Side-chain substitutions in a nanobody against a putative pyridoxamine 5'-phosphate oxidase domain

The site posed a mixed chemical problem: leucine and isoleucine side chains on a helix and the nearby strands offered nonpolar surface, but they lay among flexible, charged lysines. A binder had to cover the former while accommodating the latter. The target was a putative pyridoxamine 5'-phosphate oxidase domain-containing protein from a marine sediment metagenome, and the binder was a 125-residue nanobody (VHH). All structures and all changes in binding were computed, and none was checked by experiment.

Target sequence: METSDYKEKDIVFALIEEFEHSKEKPNRPALIILKKEENNFLVCGFSHNEWKKAKNIKISNDSLKWGKLFAGASFINISKPKNIPINNIDYKIGEIEQEVYDIILIELSKPKKLRKNLTVIVKHITD

Starting nanobody sequence: QVQLVESGGGLVQAGGSLRLSCAASGRTVEFLSMGWFRQAPGKEREFVAAINWNGDITYYADSVKGRFTISRDNAKNTVYLQMNSLKPEDTAVYYCAAGLFFDEEGIDEGDADYWGQGTQVTVSS

Predicted complex (target, then binder):
Amino acid sequence: METSDYKEKDIVFALIEEFEHSKEKPNRPALIILKKEENNFLVCGFSHNEWKKAKNIKISNDSLKWGKLFAGASFINISKPKNIPINNIDYKIGEIEQEVYDIILIELSKPKKLRKNLTVIVKHITD
Amino acid sequence: QVQLVESGGGLVQAGGSLRLSCAASGRTVEFLSMGWFRQAPGKEREFVAAINWNGDITYYADSVKGRFTISRDNAKNTVYLQMNSLKPEDTAVYYCAAGLFFDEEGIDEGDADYWGQGTQVTVSS
Repeated sequence: METSDYKEKDIVFALIEEFEHSKEKPNRPALIILKKEENNFLVCGFSHNEWKKAKNIKISNDSLKWGKLFAGASFINISKPKNIPINNIDYKIGEIEQEVYDIILIELSKPKKLRKNLTVIVKHITD
Repeated sequence: QVQLVESGGGLVQAGGSLRLSCAASGRTVEFLSMGWFRQAPGKEREFVAAINWNGDITYYADSVKGRFTISRDNAKNTVYLQMNSLKPEDTAVYYCAAGLFFDEEGIDEGDADYWGQGTQVTVSS
């Protein structure tokens, strides 16, 4: 059963990329960047390690409004957002704080030609 | 979430001018680059012009450089395409588009995240 109420800032467990040769890729955590028409979403994937030759955003559980990142911290690859349909989304894992999302959007709005190994560390200050 | 509404299309004689507008609404619009594509009958949709989210950078297809000017008014969330010295070859449906990424050579159709419904421009000789 699907819940159909995914939104920007949600962290979801989803299939982001396909592999060749009929082998499904495992689902992975992804951040919803934009909600698009016809139940499509622009997402960025999470990983345990920095993505090589990519712009990374490093966040920790302190950056979440709710939910939990496995292992306490994760990297988001913002160099290659992917479009996925709602059917690729399995379930919500959490939601990032608004101020963290805004920082990520600012970094995403910068020119794509900056494809260096770069990691931006984002800390949420709870007041 | 983001909706784009074009206006300003019409019929104009060659050598004339027309100004297209694209009004955008939605929470994330202030972070989006915006631009224009066009599709002539029997042809594939092609890039025309783009402007980044804060207006600092513009891109133009070679076929319109020097004749078309893209601008944006962020207080109104509106993007404009001023089209001067129009030619019959500019006849097309013009689509507003928005997205997070632009390359230095413009925007690929696949980079657009949101699309308007289009406005017809017809240039008669």

Residues are numbered sequentially along each chain, not by an antibody scheme. Every substitution was made in the binder and compared with the baseline, the best design up to that round.

Round 1. D to Y at position 103 replaced a CDR3 aspartate that grazed target K112. Taken on its own, the substitution appeared to disfavor predicted binding. The variant could not be placed reliably on the target, so its contacts were unknown. Losing a negative charge near a lysine, or adding a bulky ring, may have been responsible.

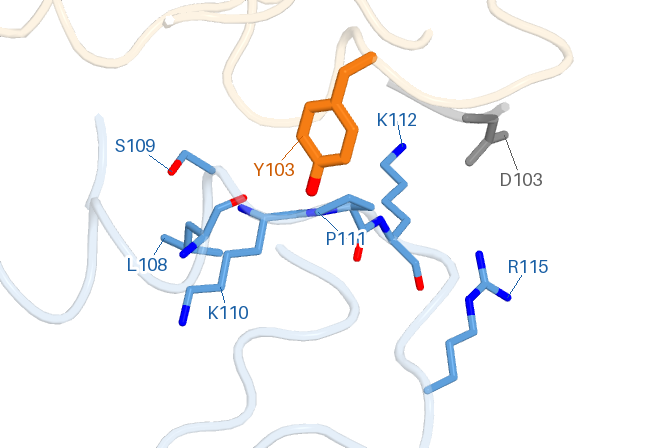
D to Y at position 103, overlaid on the baseline pose near target L108 to K112 and R115, with the old side chain gray, the new one orange and target residues blue. Each close-up shows one of several predicted models, with close polar atoms joined by dashes; the text follows the consensus of the predictions, so the two can differ.

Round 2. F to L at position 31 removed a CDR1 ring that rested on L105 and I106 of the target helix. The computed effect on binding was negative. No dependable pose emerged. Leucine is also nonpolar, but it probably covered these two side chains less fully than a flat ring did.

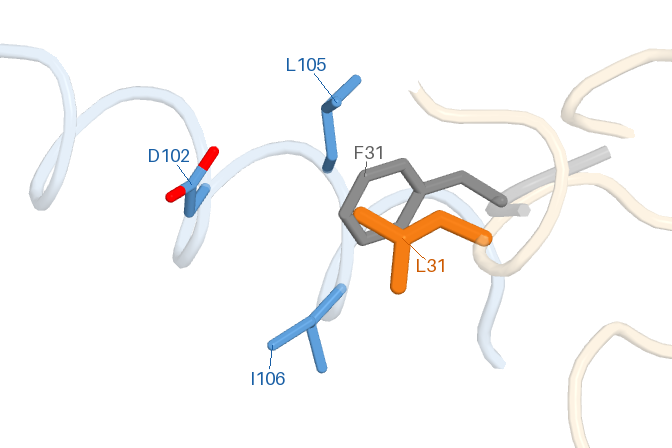
F to L at position 31, with target D102, L105 and I106.

Round 3. Three CDR3 substitutions were combined: L to S at position 100, F to Y at 101 and Y to F at 114. Binder L100 had contacted target L34 and L108, F101 had lain against target K112, and Y114 had touched target L34 and hydrogen-bonded to the K35 backbone. The modelled interface was plausibly less stable afterward, and its geometry was uncertain. Lost nonpolar bulk at 100 and a lost hydroxyl at 114 were both possible causes.

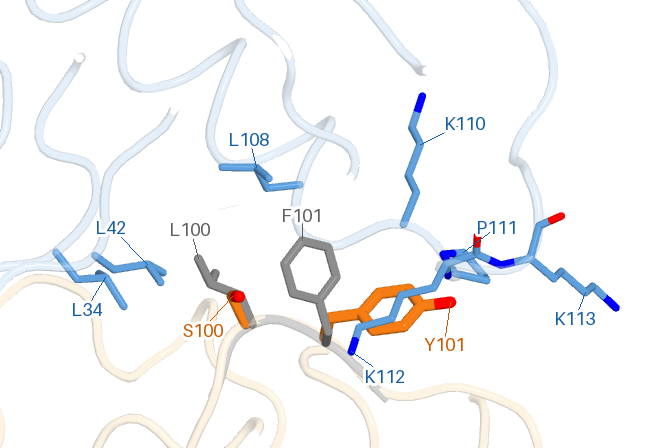
F to Y at position 101 and L to S at 100, overlaid on the baseline pose near target L34, L42, L108 and K112.

Round 4. F to Y at position 31, G to A at 99 and F to Y at 101 were made together. Binder F31 had covered target L105 and I106, F101 had met target K112, and G99 in CDR3 had made no lasting contact. The set was predicted to weaken the interaction and gave no trustworthy pose. Each substitution added only a hydroxyl or a methyl group, and their effects could not be separated.

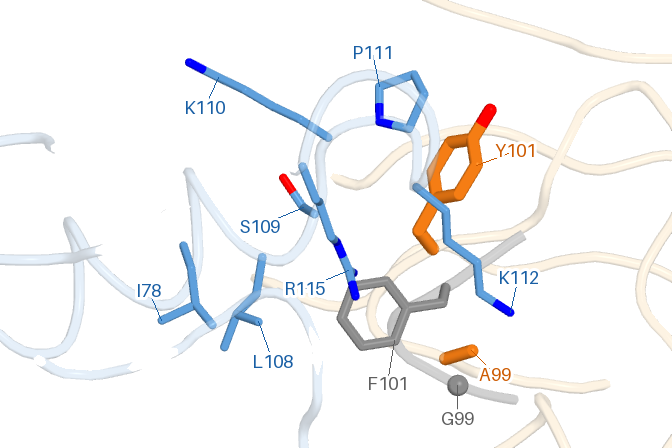
F to Y at position 101 and G to A at 99, with target I78, L108 to K112 and R115.

Round 5. F to L at position 31 was joined by L to H at 100 and Y to F at 114. The original residues had contacted target L105 and I106, L34 and L108, and L34 and the K35 backbone, respectively. Taken as a group, the substitutions appeared to disfavor computed binding. The binder's placement was unresolved. Leucine at 31 had been unfavorable alone, so the other two could not be judged.

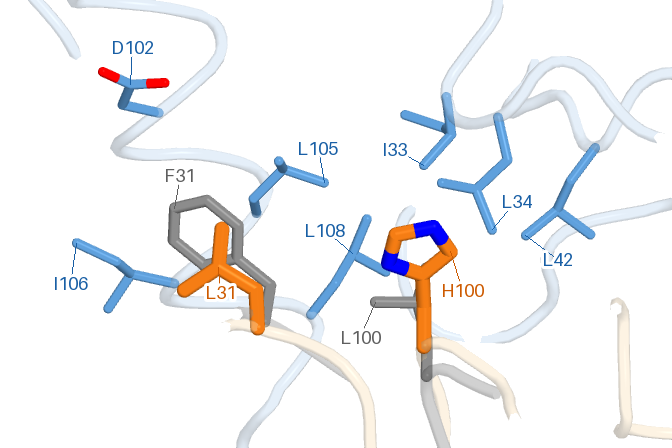
L to H at position 100 and F to L at 31, overlaid on the baseline pose near target L34, L42, L105, I106 and L108.

Round 6. F to I at position 31 put a β-branched side chain in place of the ring lying on target L105 and I106. The predicted effect on binding was negative, with no reliable pose. Together with round 2, this suggested that nonpolar character was insufficient here and that the ring's size or shape mattered.

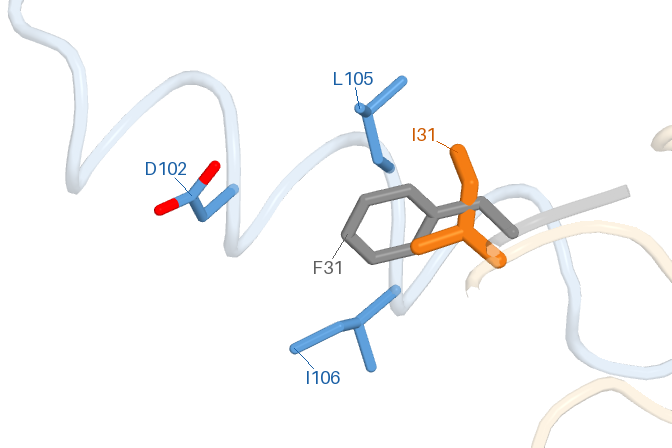
F to I at position 31, with target D102, L105 and I106.

Round 7. L to I at position 100 exchanged the leucine against target L34 and L108 for its isomer. The interface was plausibly less stable in the prediction, and new contacts could not be assigned. Moving the branch point toward the backbone preserves size but alters shape, which may have fitted poorly in the CDR3 loop as it then stood.

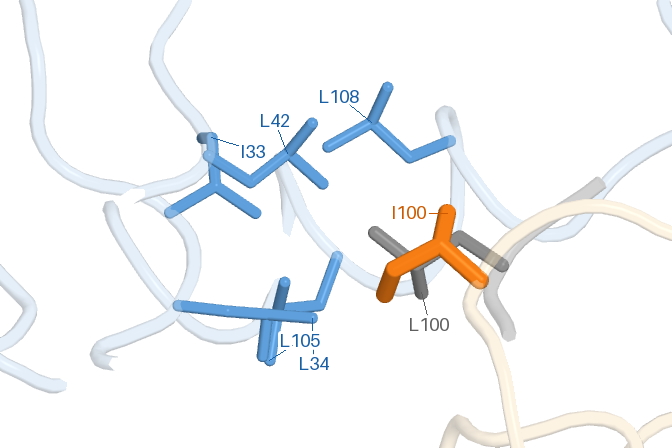
L to I at position 100, with target I33, L34, L42, L105 and L108.

Round 8. F to G at positions 31 and 101 was combined with Y to K at 114. These rings had met target L105 and I106, K112, and L34 and K35, respectively. The combination was expected to weaken the interaction. No convincing complex was obtained. Removing three aromatic side chains probably sacrificed much packing, and the lysine added positive charge near target K35 and K36, although no single cause was isolated.

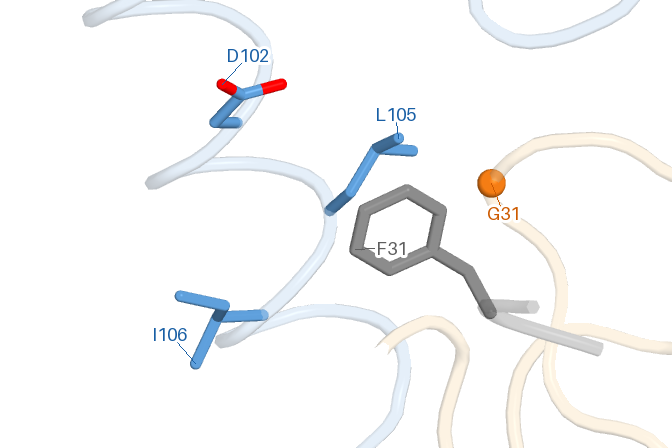
F to G at position 31, with target D102, L105 and I106.

Round 9. T to L at position 28 enlarged a CDR1 residue that lightly brushed target E8, L34, Y101 and L105. By itself, the substitution appeared to disfavor modelled binding. The pose was uncertain. Leucine might have crowded the site, or the threonine hydroxyl might have suited the partly polar surroundings.

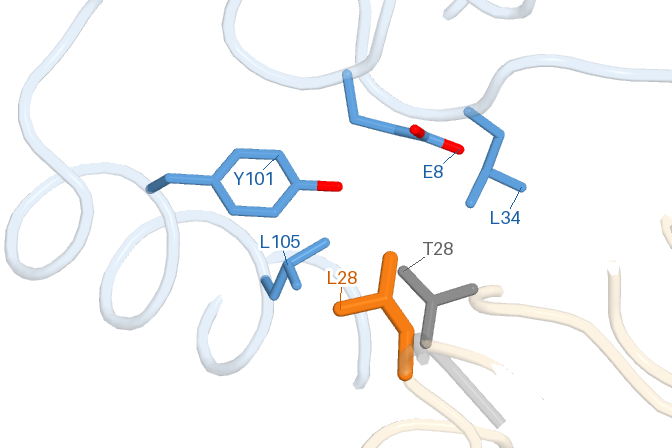
T to L at position 28, with target E8, L34, Y101 and L105.

Round 10. T to V at position 28 swapped a hydroxyl for a methyl group on the same residue, in loose contact with target E8, L34, Y101 and L105. The effect on predicted binding was negative, and no credible pose resulted. Because valine nearly matches threonine in shape, loss of the hydroxyl was a likelier explanation than crowding.

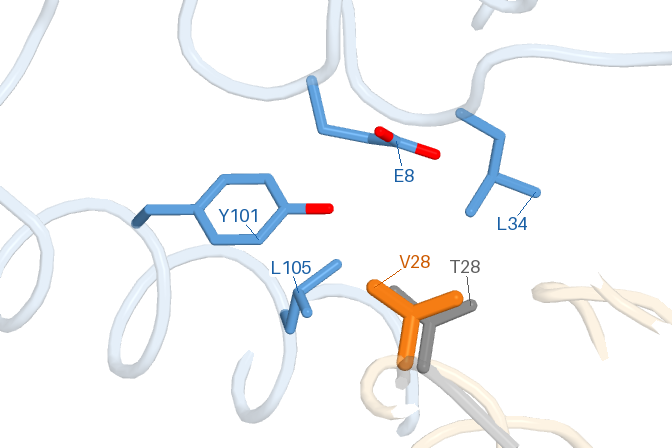
T to V at position 28, with target E8, L34, Y101 and L105.

Round 11. D to Y at position 111 altered a CDR3 aspartate with no persistent target contact. The computed interface was plausibly less stable, and the variant lacked a well-defined placement. Contacts did not explain this result. The aspartate may have shaped the loop or complemented the lysines from a distance.

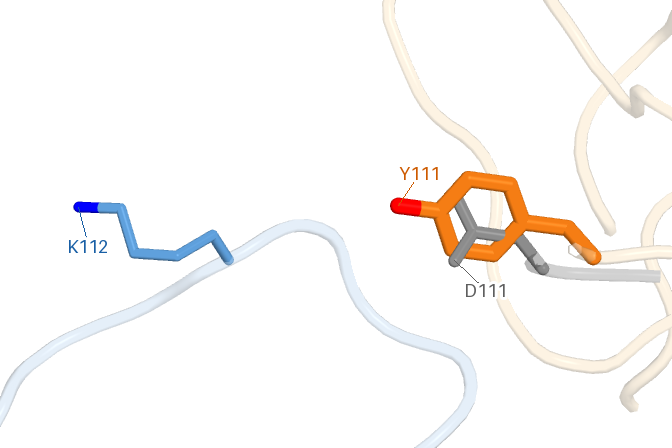
D to Y at position 111, with target K112.

Round 12. L to K at position 100 introduced a charge where leucine had nestled against target L34 and L108. The substitution was predicted to weaken the interaction, and the docking geometry was left in doubt. Burying an ammonium group among leucines is costly, and the position probably required a nonpolar side chain.

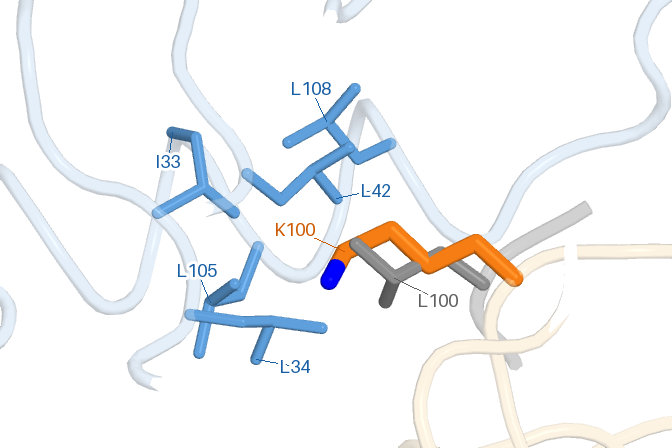
L to K at position 100, overlaid on the baseline pose near target I33, L34, L42, L105 and L108.

Round 13. Y to Q at position 114 replaced the tyrosine that leaned on target L34 and hydrogen-bonded to the K35 backbone. Considered alone, it appeared to disfavor predicted binding. No secure pose was found. Glutamine can form hydrogen bonds, but it presumably lacked the reach and broad face needed to serve both roles.

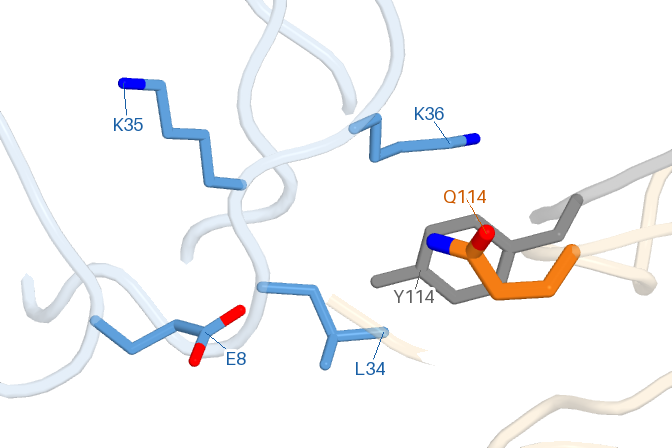
Y to Q at position 114, with target E8, L34, K35 and K36.

Round 14. T to I at position 28 kept the β-branch of the residue that skimmed target E8, L34, Y101 and L105. The modelled effect on binding was negative, again without a dependable pose. Leucine, valine and isoleucine differed in size and shape but all lacked a hydroxyl, which pointed to a role for that group.

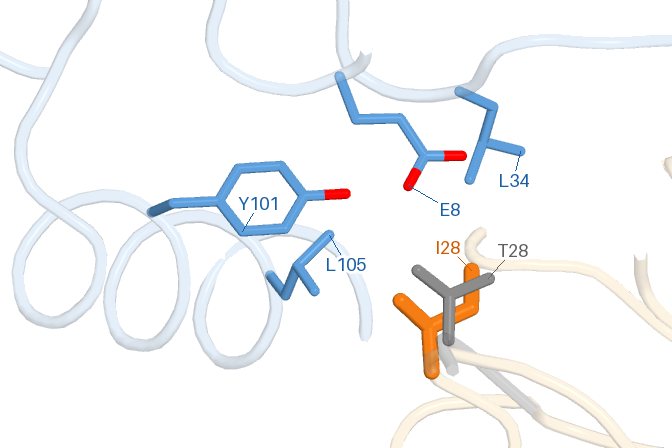
T to I at position 28, with target E8, L34, Y101 and L105.

Round 15. F to R at position 101 exchanged the ring lying against target K112 for a long, basic side chain. The predicted interface was plausibly more stable, and the variant became the baseline. R101 still rested on target K112, so the contacts did not explain the gain. Its aliphatic stem may have preserved the packing while its charged tip tolerated solvent better than a phenyl ring.

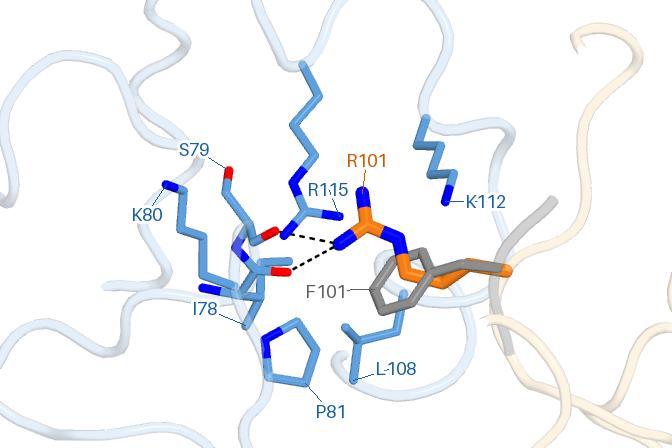
F to R at position 101, with target I78 to P81, L108, K112 and R115.

Round 16. W to R at position 53 replaced a CDR2 tryptophan that, in the new baseline, both touched and hydrogen-bonded to target S109. The substitution was predicted to strengthen the interaction and was carried forward alongside R101. R53 made only glancing contact with S109, so direct contacts did not account for the improvement. A flexible polar side chain may have suited this spot better than a large indole.

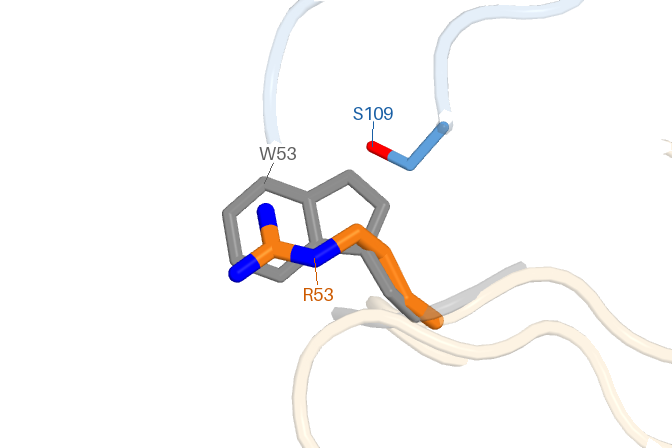
W to R at position 53, with target S109.

Round 17. G to A at position 99, L to I at 100 and G to D at 106 were introduced together in CDR3. Binder L100 had contacted target L34, L105 and L108, while neither glycine had held a steady contact. Taken together, the substitutions appeared to favor computed binding, and all were retained. I100 lay against target L42 and L108, while A99 and D106 made no stable contact. Elsewhere, binder Q1 met target K35, L32 met target L34, and R101 hydrogen-bonded to the target L108 backbone. Replacing the glycines may have reshaped or stiffened the loop, but no substitution could be credited individually. Isoleucine at 100 had been unfavorable in round 7, so its effect probably depended on the accompanying substitutions or the two arginines.

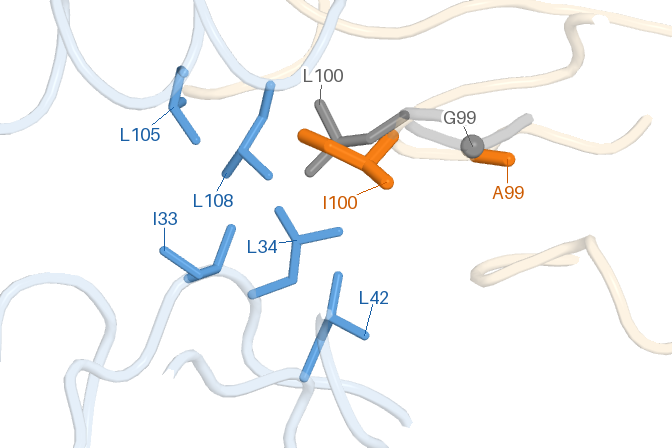
L to I at position 100 and G to A at 99, with target I33, L34, L42, L105 and L108.

The best design came from round 17 and carried R53, A99, I100, R101 and D106. It was predicted to bind far better than the starting nanobody, although confidence in its modelled interface was moderate.

Final nanobody sequence: QVQLVESGGGLVQAGGSLRLSCAASGRTVEFLSMGWFRQAPGKEREFVAAINRNGDITYYADSVKGRFTISRDNAKNTVYLQMNSLKPEDTAVYYCAAAIRFDEEDIDEGDADYWGQGTQVTVSS

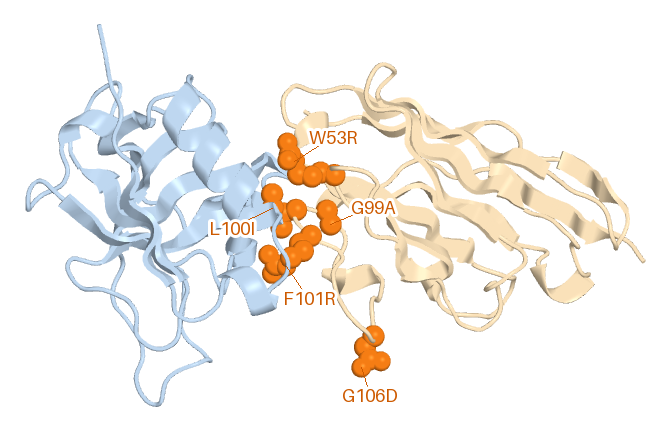
The whole final complex, with the target pale blue, the binder pale orange and side chains that differ from the start as orange spheres.

Overall, the predictions favored a nonpolar center with polar margins. Binder F31 covered target D102, L105 and I106, and smaller aliphatic replacements were disfavored. Position 100 suited a branched nonpolar residue against target L108, with the choice of leucine or isoleucine depending on context. Y114 supplied both a ring against target L34 and K36 and a hydrogen bond to the K35 backbone. Threonine was preferred at 28, beside target L34 and Y101.

At the margins, the predictions favored arginine over the original aromatic residues at 53 and 101, facing target S109 and K112. Binder D113 formed a salt bridge with target K36 in both the starting and final models, though it was never varied. The changes to avoid, on this computed evidence, were lysine at 100, purely aliphatic residues at 28, removal of the ring at 31 or 114, and tyrosine in place of the binder's aspartates at 103 and 111.